Designing a minibinder for a cupin type-2 domain-containing protein

The target is a cupin type-2 domain-containing protein, with this sequence: MSDTDPVLKRSDEIDYDSVDAAEGMRKGVLIDDSDGAPNFAIRRFELDAGAEVPEHTNEIEHEQYVLAGEYVVGIGDEEYTVSAGDSLLIPAGVVHWYRNEGDQPGAFICAVPNGDDAIELVEE

The starting minibinder is: HSNKSEEELEAFIREMQAMVERNIKLNEDKRLDFENFMDKMSALVKRRARKRGFSEEQAKETIKELPKTYTRVIAERRRRRAAAQ

Co-folded model of the target and the binder:
């Protein structure tokens, strides 16, 4: 059930924030559930030249489309050099990492199913 | 511009790693995304670091030590969930 108005965001309206746990990576949320999107979010990531994103996993799958740059993605036991126009699936639970060893920034779109972002937090 | 010792920073790092682990366990019924979850943890680390007099640089150093805790705990949780099926 959706009672949400249509949403258009201009590219210069997107706020990009550093991903503190992944130095050299910035995240821009393009459309997500706060806009009324009920099923998945679209995010745009930027990778600085020289960025190295540590190994990690997600409990939801990530689907990606590369917009710019040429960089390495580790997925499971494989390494892939990706460039603009490439598409990726990173399955839930699979360890992955990124390394942008070139001198140009990288960028990709990432689509994810809506996760459980309303988490309980313990500050102590 | 912080007066905190290396020993105090090491203790703070361990405390924040424990905080990450507790928050993962508190949310056992959720499916977590690394970037989203770590954004929330990073905000908590920055606030706690500021309140306790650690520098911004020390907070950033602390945050860089959290992905390995997250990855370990999530891997353990994935194994427990698989074994329970």
């Amino acid at each position: 059930m959706s009672d949400t108005d249509p949403v258009l965001k201009r590219s210069d309206e997107i706020d990009y924030d550093s991903v503190d746990a992944a130095e050299g990576m910035r995240k821009g949320v393009l459309i997500d559930d706060s806009d009324g999107a009920p099923n998945f979010a679209i995010r745009r990531f930027e990778l600085d030249a020289g960025a190295e994103v540590p190994e990690h996993t997600n409990e939801i799958e990530h689907e990606q489309y590369v917009l710019a740059g040429e960089y390495v993605v580790g997925i499971g036991d494989e390494e892939y050099t990706v460039s603009a126009g490439d598409s990726l699936l990173i399955p839930a639970g699979v360890v992955h990492w990124y390394r942008n060893e070139g001198d140009q920034p990288g960028a990709f779109i990432c689509a994810v199913p809506n996760g459980d972002d309303a988490i309980e937090l313990v500050e102590e | 511009h912080s007066n905190k010792s290396e020993e105090e920073l090491e203790a703070f790092i361990r405390e924040m790693q424990a905080m990450v682990e507790r928050n993962i366990k508190l949310n056992e019924d959720k499916r977590l995304d690394f970037e989203n979850f770590m954004d929330k943890m990073s905000a908590l680390v920055k606030r706690r670091a500021r309140k306790r007099g650690f520098s911004e640089e020390q907070a950033k150093e602390t945050i860089k030590e959290l992905p390995k805790t997250y990855t370990r705990v999530i891997a353990e949780r994935r194994r427990r969930r698989a074994a329970a099926q």

All structures here are modeled, and the effects on binding are predictions that no experiment has tested.

What does F34L+R77H do to the starting design, the first baseline? Binder F34 rests against target A21 and H56 and hydrogen-bonds through its backbone to N58, while binder R77 forms a salt bridge with target E59. Predicted affinity decreases sharply, and the baseline stays. No reliable bound structure emerges, so the lost aromatic ring and the lost charge are both possible causes.

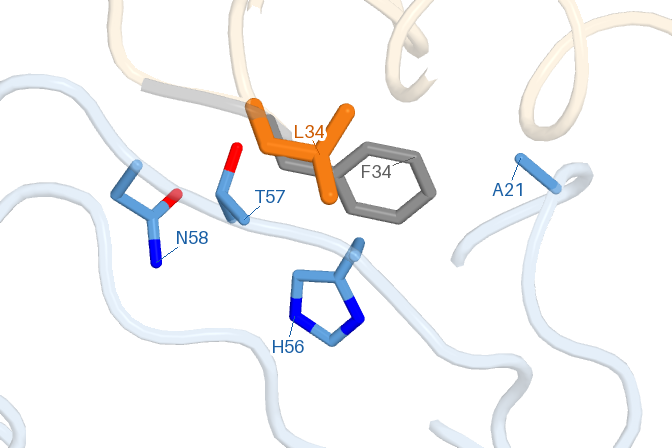
F34L laid onto the earlier design's pose near target A21, H56 and N58, with the old side chain gray, the new one orange and target residues blue. These views use one predicted model apiece and draw its polar contacts as dashes; some don't hold up in repeat predictions, and the text doesn't count them.

How does D33N+R78M fare? Binder loop residue D33 pairs with target R43, touches I60 and hydrogen-bonds to H62; R78, in the binder's third helix, touches target G93. The predicted effect is positive, and this becomes the baseline. N33 keeps the I60 and H62 contacts while binder E35 takes over the R43 salt bridge, and M78 lies against target E59, A92 and G93. Either the rearranged charges or the broader packing could explain the gain.

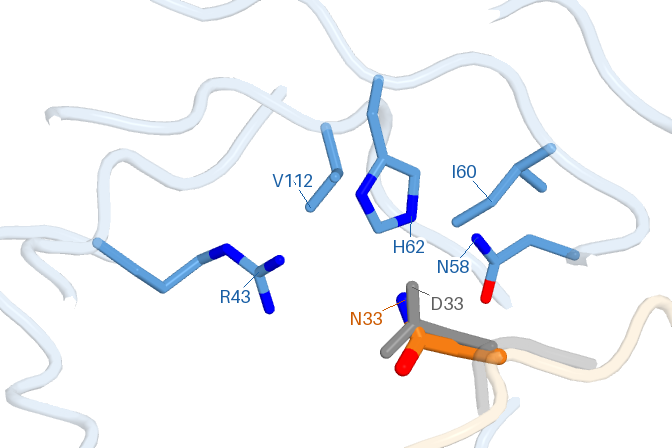
D33N among target R43, I60 and H62.

What follows from F34I+F37S, in the binder's second helix? F34 meets target A21, H56 and N58, and F37 lies against target I119. Computed binding goes down steeply, leaving the baseline in place. The binder cannot be placed with confidence; removing both rings plausibly sacrifices too much nonpolar packing.

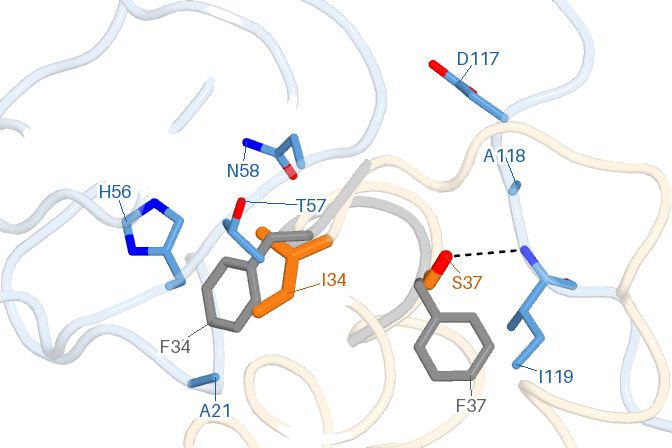
F34I+F37S with target A21, H56 and I119.

What happens with F34L+K60V? Binder F34 sits against target A21 and H56, whereas binder K60 has no lasting contact with the target. The pair is computed to be strongly unfavorable and is dropped. L34 keeps its backbone bond to target N58 but packs there instead of against A21 and H56, and neighboring binder L32 and N33 lose hydrogen bonds. Leucine probably cannot replace the flat ring, though K60V may contribute.

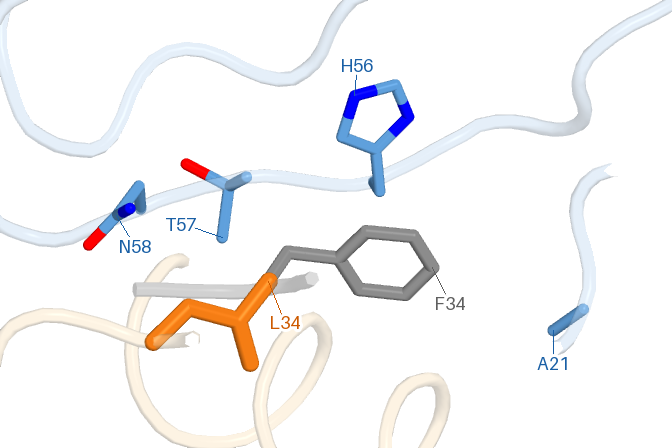
F34L beside target A21, H56, T57 and N58.

How does N33K+I63T compare with the baseline? Binder N33 contacts target I60 and H62, and binder I63 covers target D20 and A21. Predicted affinity decreases, so neither change is kept. K33 gains a salt bridge to target D117 and a hydrogen bond to the P113 backbone, but leaves H62 and approaches the positive R43. T63 has no steady contact. Repulsion and lost packing may outweigh the new bonds.

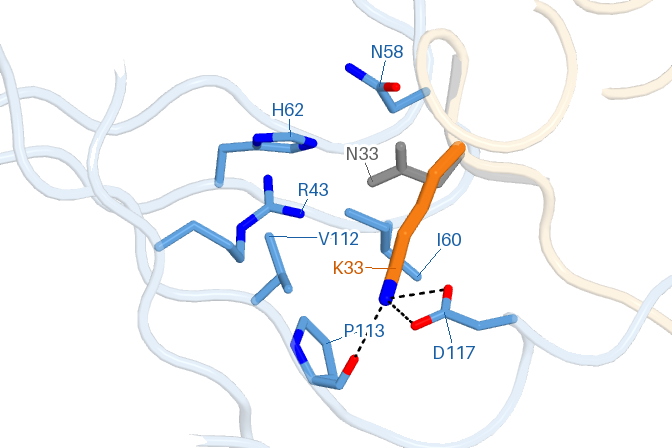
N33K with target R43, H62, P113 and D117.

What is the effect of F34V+E35D? Binder F34 leans on target A21 and H56, while binder E35 touches target K27 and F45 and pairs with R43. The design is far inferior by the score and is set aside. There is no dependable pose to inspect, but the earlier results make the loss of F34 the leading suspect.

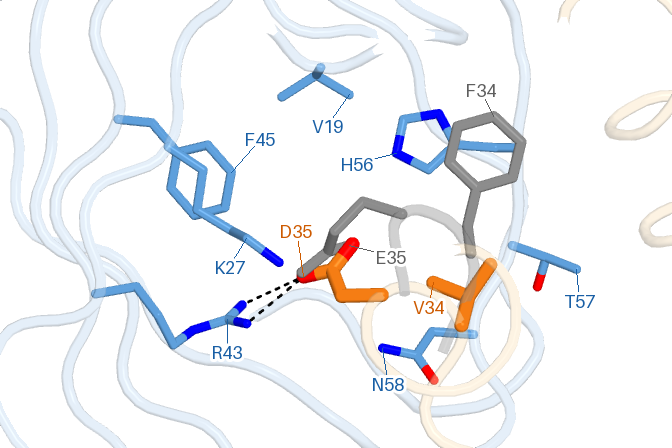
F34V+E35D near target K27, R43, F45 and H56.

What does N27T+L32V do in the binder's loop? N27 touches target I119 and hydrogen-bonds to the E120 backbone, and L32 bonds through its own backbone to target E59. Computed binding goes down, and the baseline holds. T27 still touches I119 but loses the E120 bond, and V32 loses the backbone-to-backbone bond with E59. Both new side chains branch close to the main chain, which may suit this loop poorly.

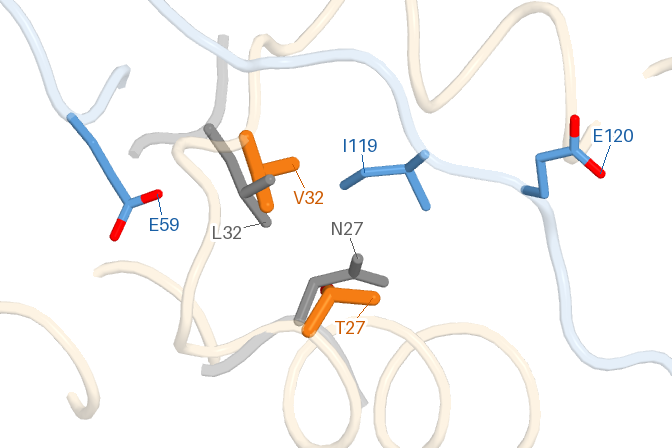
N27T+L32V with target E59, I119 and E120.

How does M19L+R31P turn out? M19, in the binder's first helix, only grazes target V122; binder R31 lies along target E59 and I60 and hydrogen-bonds to the E59 backbone. The predicted effect is strongly negative, and the pair is discarded. L19 reaches target E123 and E124, but P31 retains only I60, and binder N27 loses its bond to target E120. Proline's rigid ring may distort the loop.

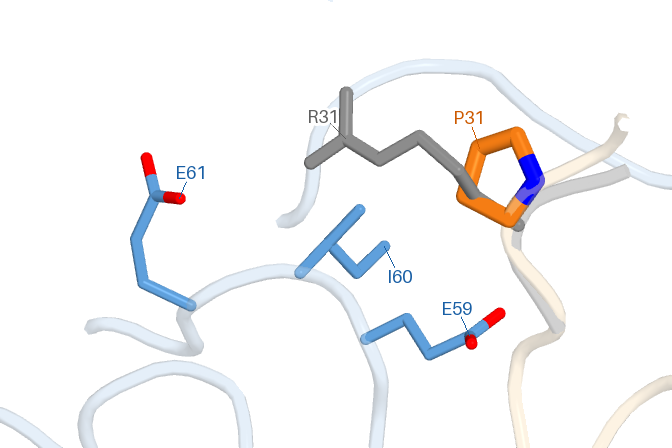
R31P beside target E59, I60 and E61.

What comes of K40V+R77Y? Binder K40 stretches along target I119 and L121, and binder R77 pairs with target E59. Predicted affinity decreases greatly, so the baseline remains. The model gives no trustworthy arrangement. Valine may lack the reach of lysine, and tyrosine cannot supply arginine's charge, but their effects cannot be separated.

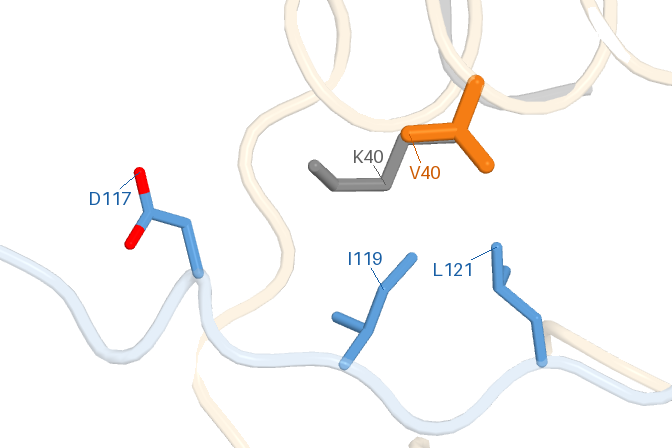
K40V laid onto the earlier design's pose near target D117, I119 and L121.

What about K30G+D39S? Binder K30 touches target D116, while binder D39 only brushes target V19, D20 and K27. This design is computed to be highly unfavorable and is not kept. G30 merely grazes target E59, S39 has no steady partner, and binder K40 and R48 lose contacts with the target's C-terminal tail. Glycine may loosen the loop, and serine removes a negative charge near target K27.

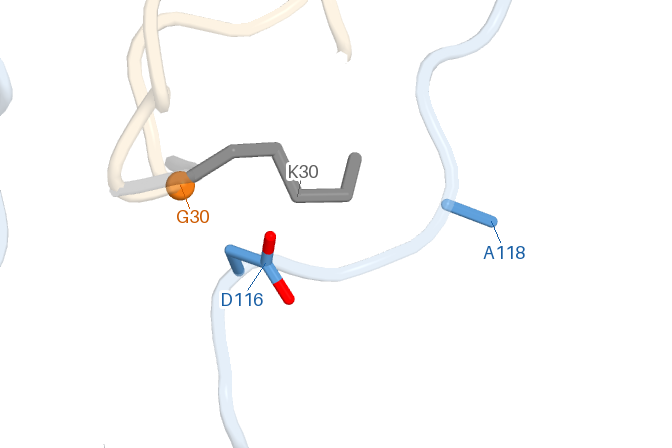
K30G near target D116 and A118.

Which way does R31K+D39A move the prediction? Binder R31 contacts target E59 and I60, with a hydrogen bond to the E59 backbone, and binder D39 skims target V19, D20 and K27. Computed binding goes down, and the baseline is retained. K31 keeps the charge and packing but not the hydrogen bond, while A39 makes no lasting contact. Either loss could matter.

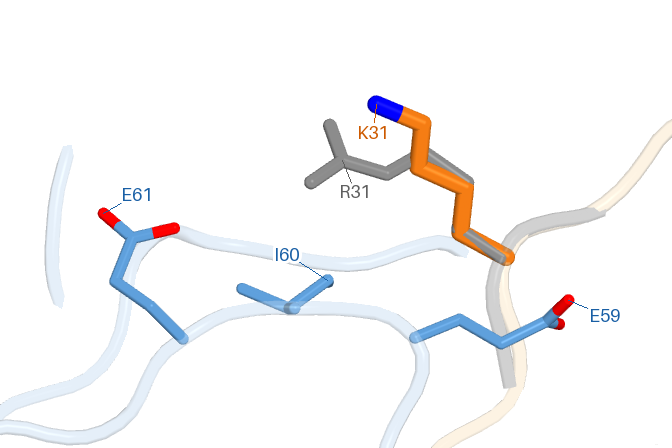
R31K with target E59, I60 and E61.

What results from R31A+L44F? Binder R31 lies against target E59 and I60, and binder L44 touches target E123. The design is inferior by the score and is left behind. F44 adds contact with target L121, but A31 hardly reaches the target, and binder L26 and N27 lose contacts with the tail. The added ring apparently does not make up for a less engaged loop.

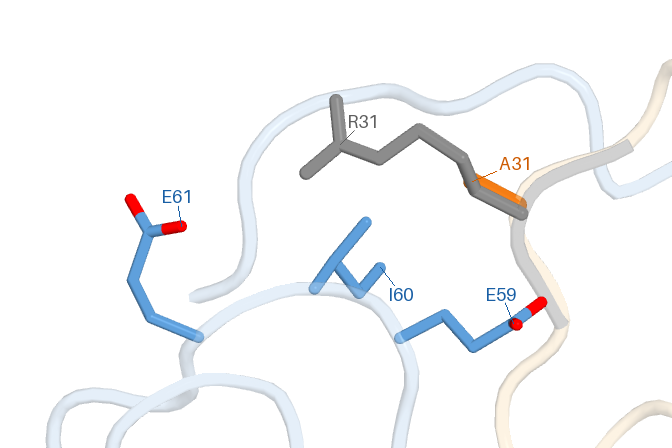
R31A with target E59, I60 and E61.

How does R22K+I74V perform? Binder R22 has no stable target contact, and binder I74 sits against target T57 and E59. Predicted affinity increases, making this the baseline. V74 keeps the same partners, and K22 just brushes target V122 and E124. Elsewhere, binder K30 gains a salt bridge to target D116 and contact with I119, while binder N23 and L26 lose some packing. The changed residues' own contacts do not clearly explain the gain.

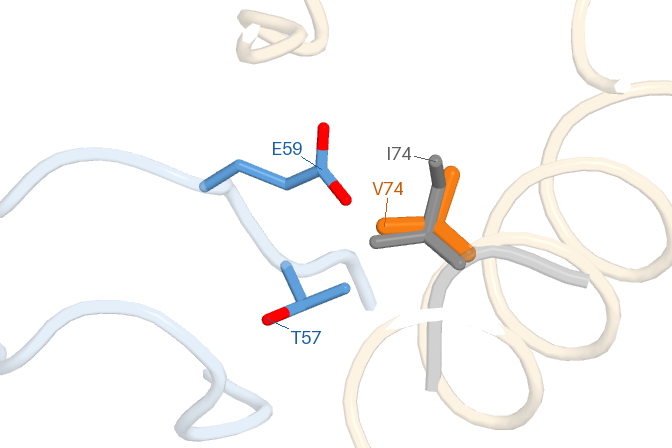
I74V beside target T57 and E59.

What does M38V+Y70L bring? Binder M38 touches target A21, and binder Y70 hydrogen-bonds to the backbone of target T57. Computed binding goes down sharply, and neither change carries forward. No convincing complex is modeled. Leucine lacks tyrosine's hydroxyl and valine is shorter than methionine, so either contact could be at stake.

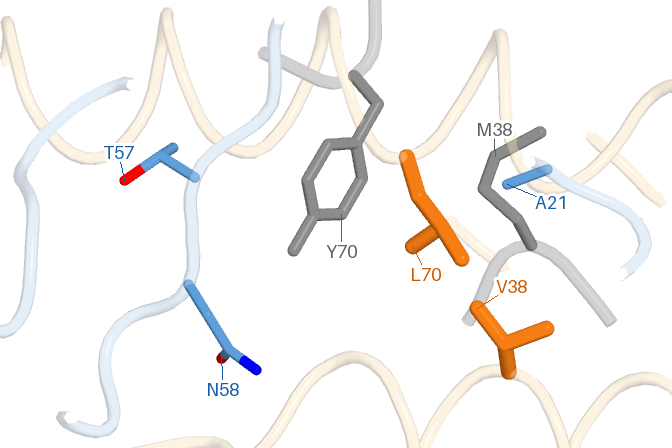
M38V+Y70L near target A21, T57 and N58.

Where does N27V+R31Y lead? In this baseline, binder N27 touches target I119, while binder R31 touches target I60 and bonds backbone to backbone with D116. The predicted effect is strongly negative, so the baseline stands. The binding pose is uncertain, but the result fits the idea that this loop prefers its original polar residues.

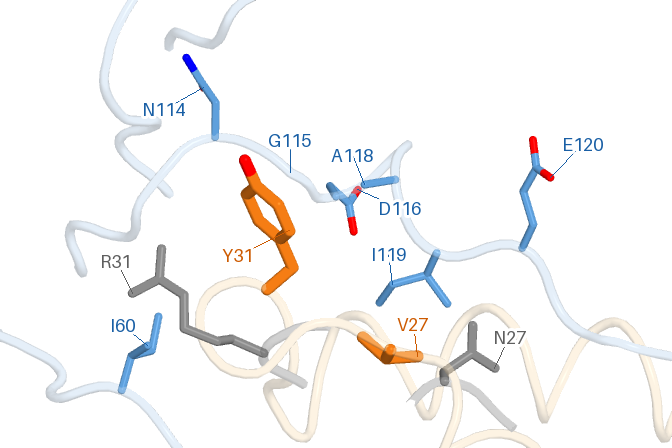
N27V+R31Y with target I60, D116, I119 and E120.

What is predicted for S42Q+K46R? Both binder positions face target D20, S42 touching it and K46 forming a salt bridge. The pair is computed to be unfavorable and is dropped. R46 keeps the salt bridge and Q42 adds a hydrogen bond to the D20 backbone, but binder F34 loses contact with target A21. The local contacts do not explain the decline, although bulkier side chains might shift the helix.

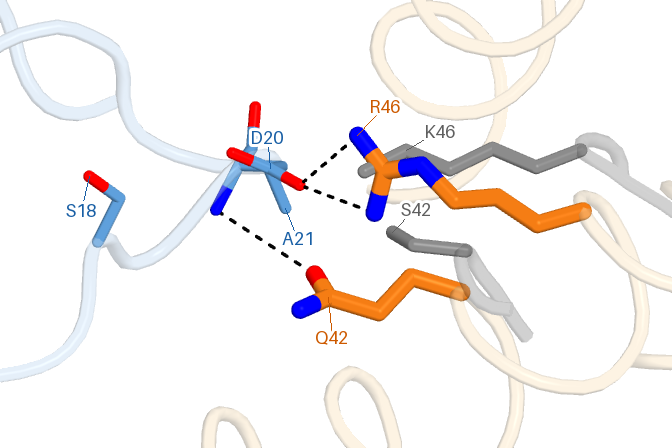
S42Q+K46R beside target S18, D20 and A21.

How does K40G+T71Y fare? Binder K40 lies along target I119 and L121 and bonds to the I119 backbone; binder T71 touches target H56 and bonds to the E55 backbone. Predicted affinity decreases steeply, and the baseline stays. G40 scarcely reaches L121, while Y71 spreads over target H56, T57 and V95 without the E55 bond. The lost hydrogen bonds probably matter, and glycine may also weaken the helix.

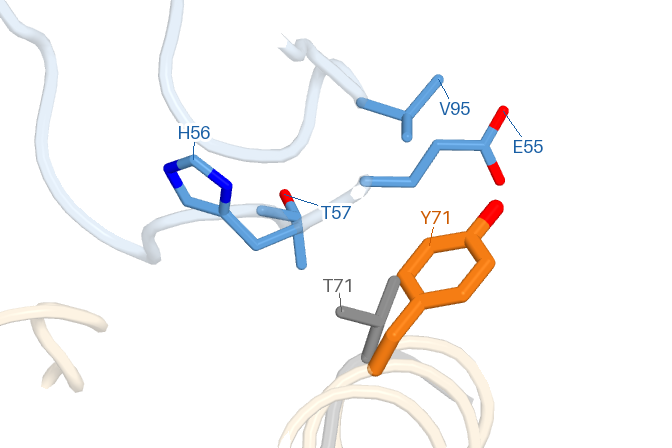
T71Y among target E55, H56, T57 and V95.

What happens with E35D+E61L? Binder E35 forms salt bridges with target K27 and R43 and touches F45, whereas binder E61 has no steady target contact. Computed binding goes up, and this becomes the baseline. D35 keeps the salt bridges without touching F45, binder D39 now pairs with target K27, and L61 stays out of contact. The shorter acid may fit this positive patch better, though L61 could help indirectly. The result also suggests that F34V was the main liability in F34V+E35D.

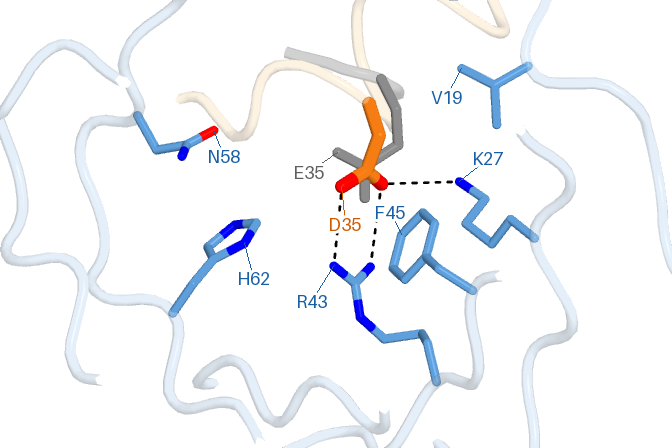
E35D with target K27, R43 and F45.

What does K64R+P67M do in the binder's third helix? K64 lies against target E23 and forms a salt bridge with it, and P67 touches target P54. The design is far inferior by the score and is not adopted. R64 keeps the salt bridge and M67 reaches target A21, P54 and H56, but binder N33, N36 and M38 lose contacts with target H62, K27 and A21, respectively. Methionine may crowd the area around binder F34, or removing proline may reshape the helix.

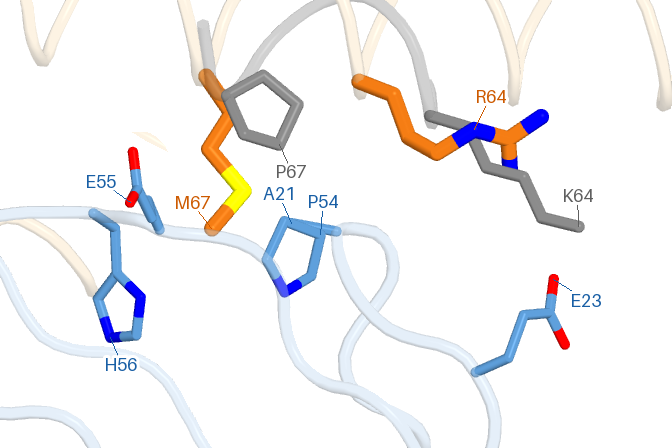
K64R+P67M near target A21, E23, P54 and H56.

The best design overall carries R22K+D33N+E35D+E61L+I74V+R78M, and its predicted affinity is far above that of the start. Its sequence is: HSNKSEEELEAFIREMQAMVEKNIKLNEDKRLNFDNFMDKMSALVKRRARKRGFSEEQAKLTIKELPKTYTRVVAERMRRRAAAQ

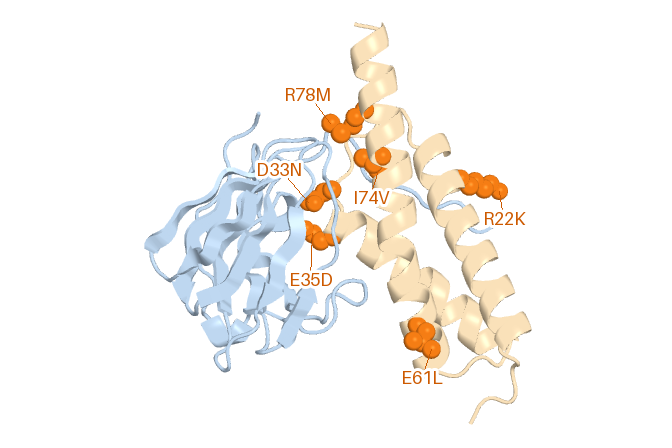
The whole final complex, with the target pale blue, the binder pale orange and the side chains that differ from the start as orange spheres.

The predictions favor a binder with phenylalanine at position 34, against target H56; every design with an aliphatic residue there does much worse. Beside it, they favor a neutral asparagine at 33 for target H62 and acids at 35 and 39 for the positive patch of target K27 and R43. The binder's loop does best with N27, K30, R31 and L32, which engage target E59, I60 and the tail, while binder F37 and the long chain of K40 cover target I119 and L121.

Along the binder's third helix, the favored pattern is hydroxyl-bearing Y70 and T71 for the target backbone at T57 and E55, a compact valine at 74, positive R77 and R81 for target E59, and methionine at 78 near target A92 and G93. Because the changes come in pairs, these individual preferences remain inferences. The predictions argue against a positive charge near target R43, glycine or proline in place of long contacting side chains, and added bulk that gains local contacts at the expense of existing hydrogen bonds and packing.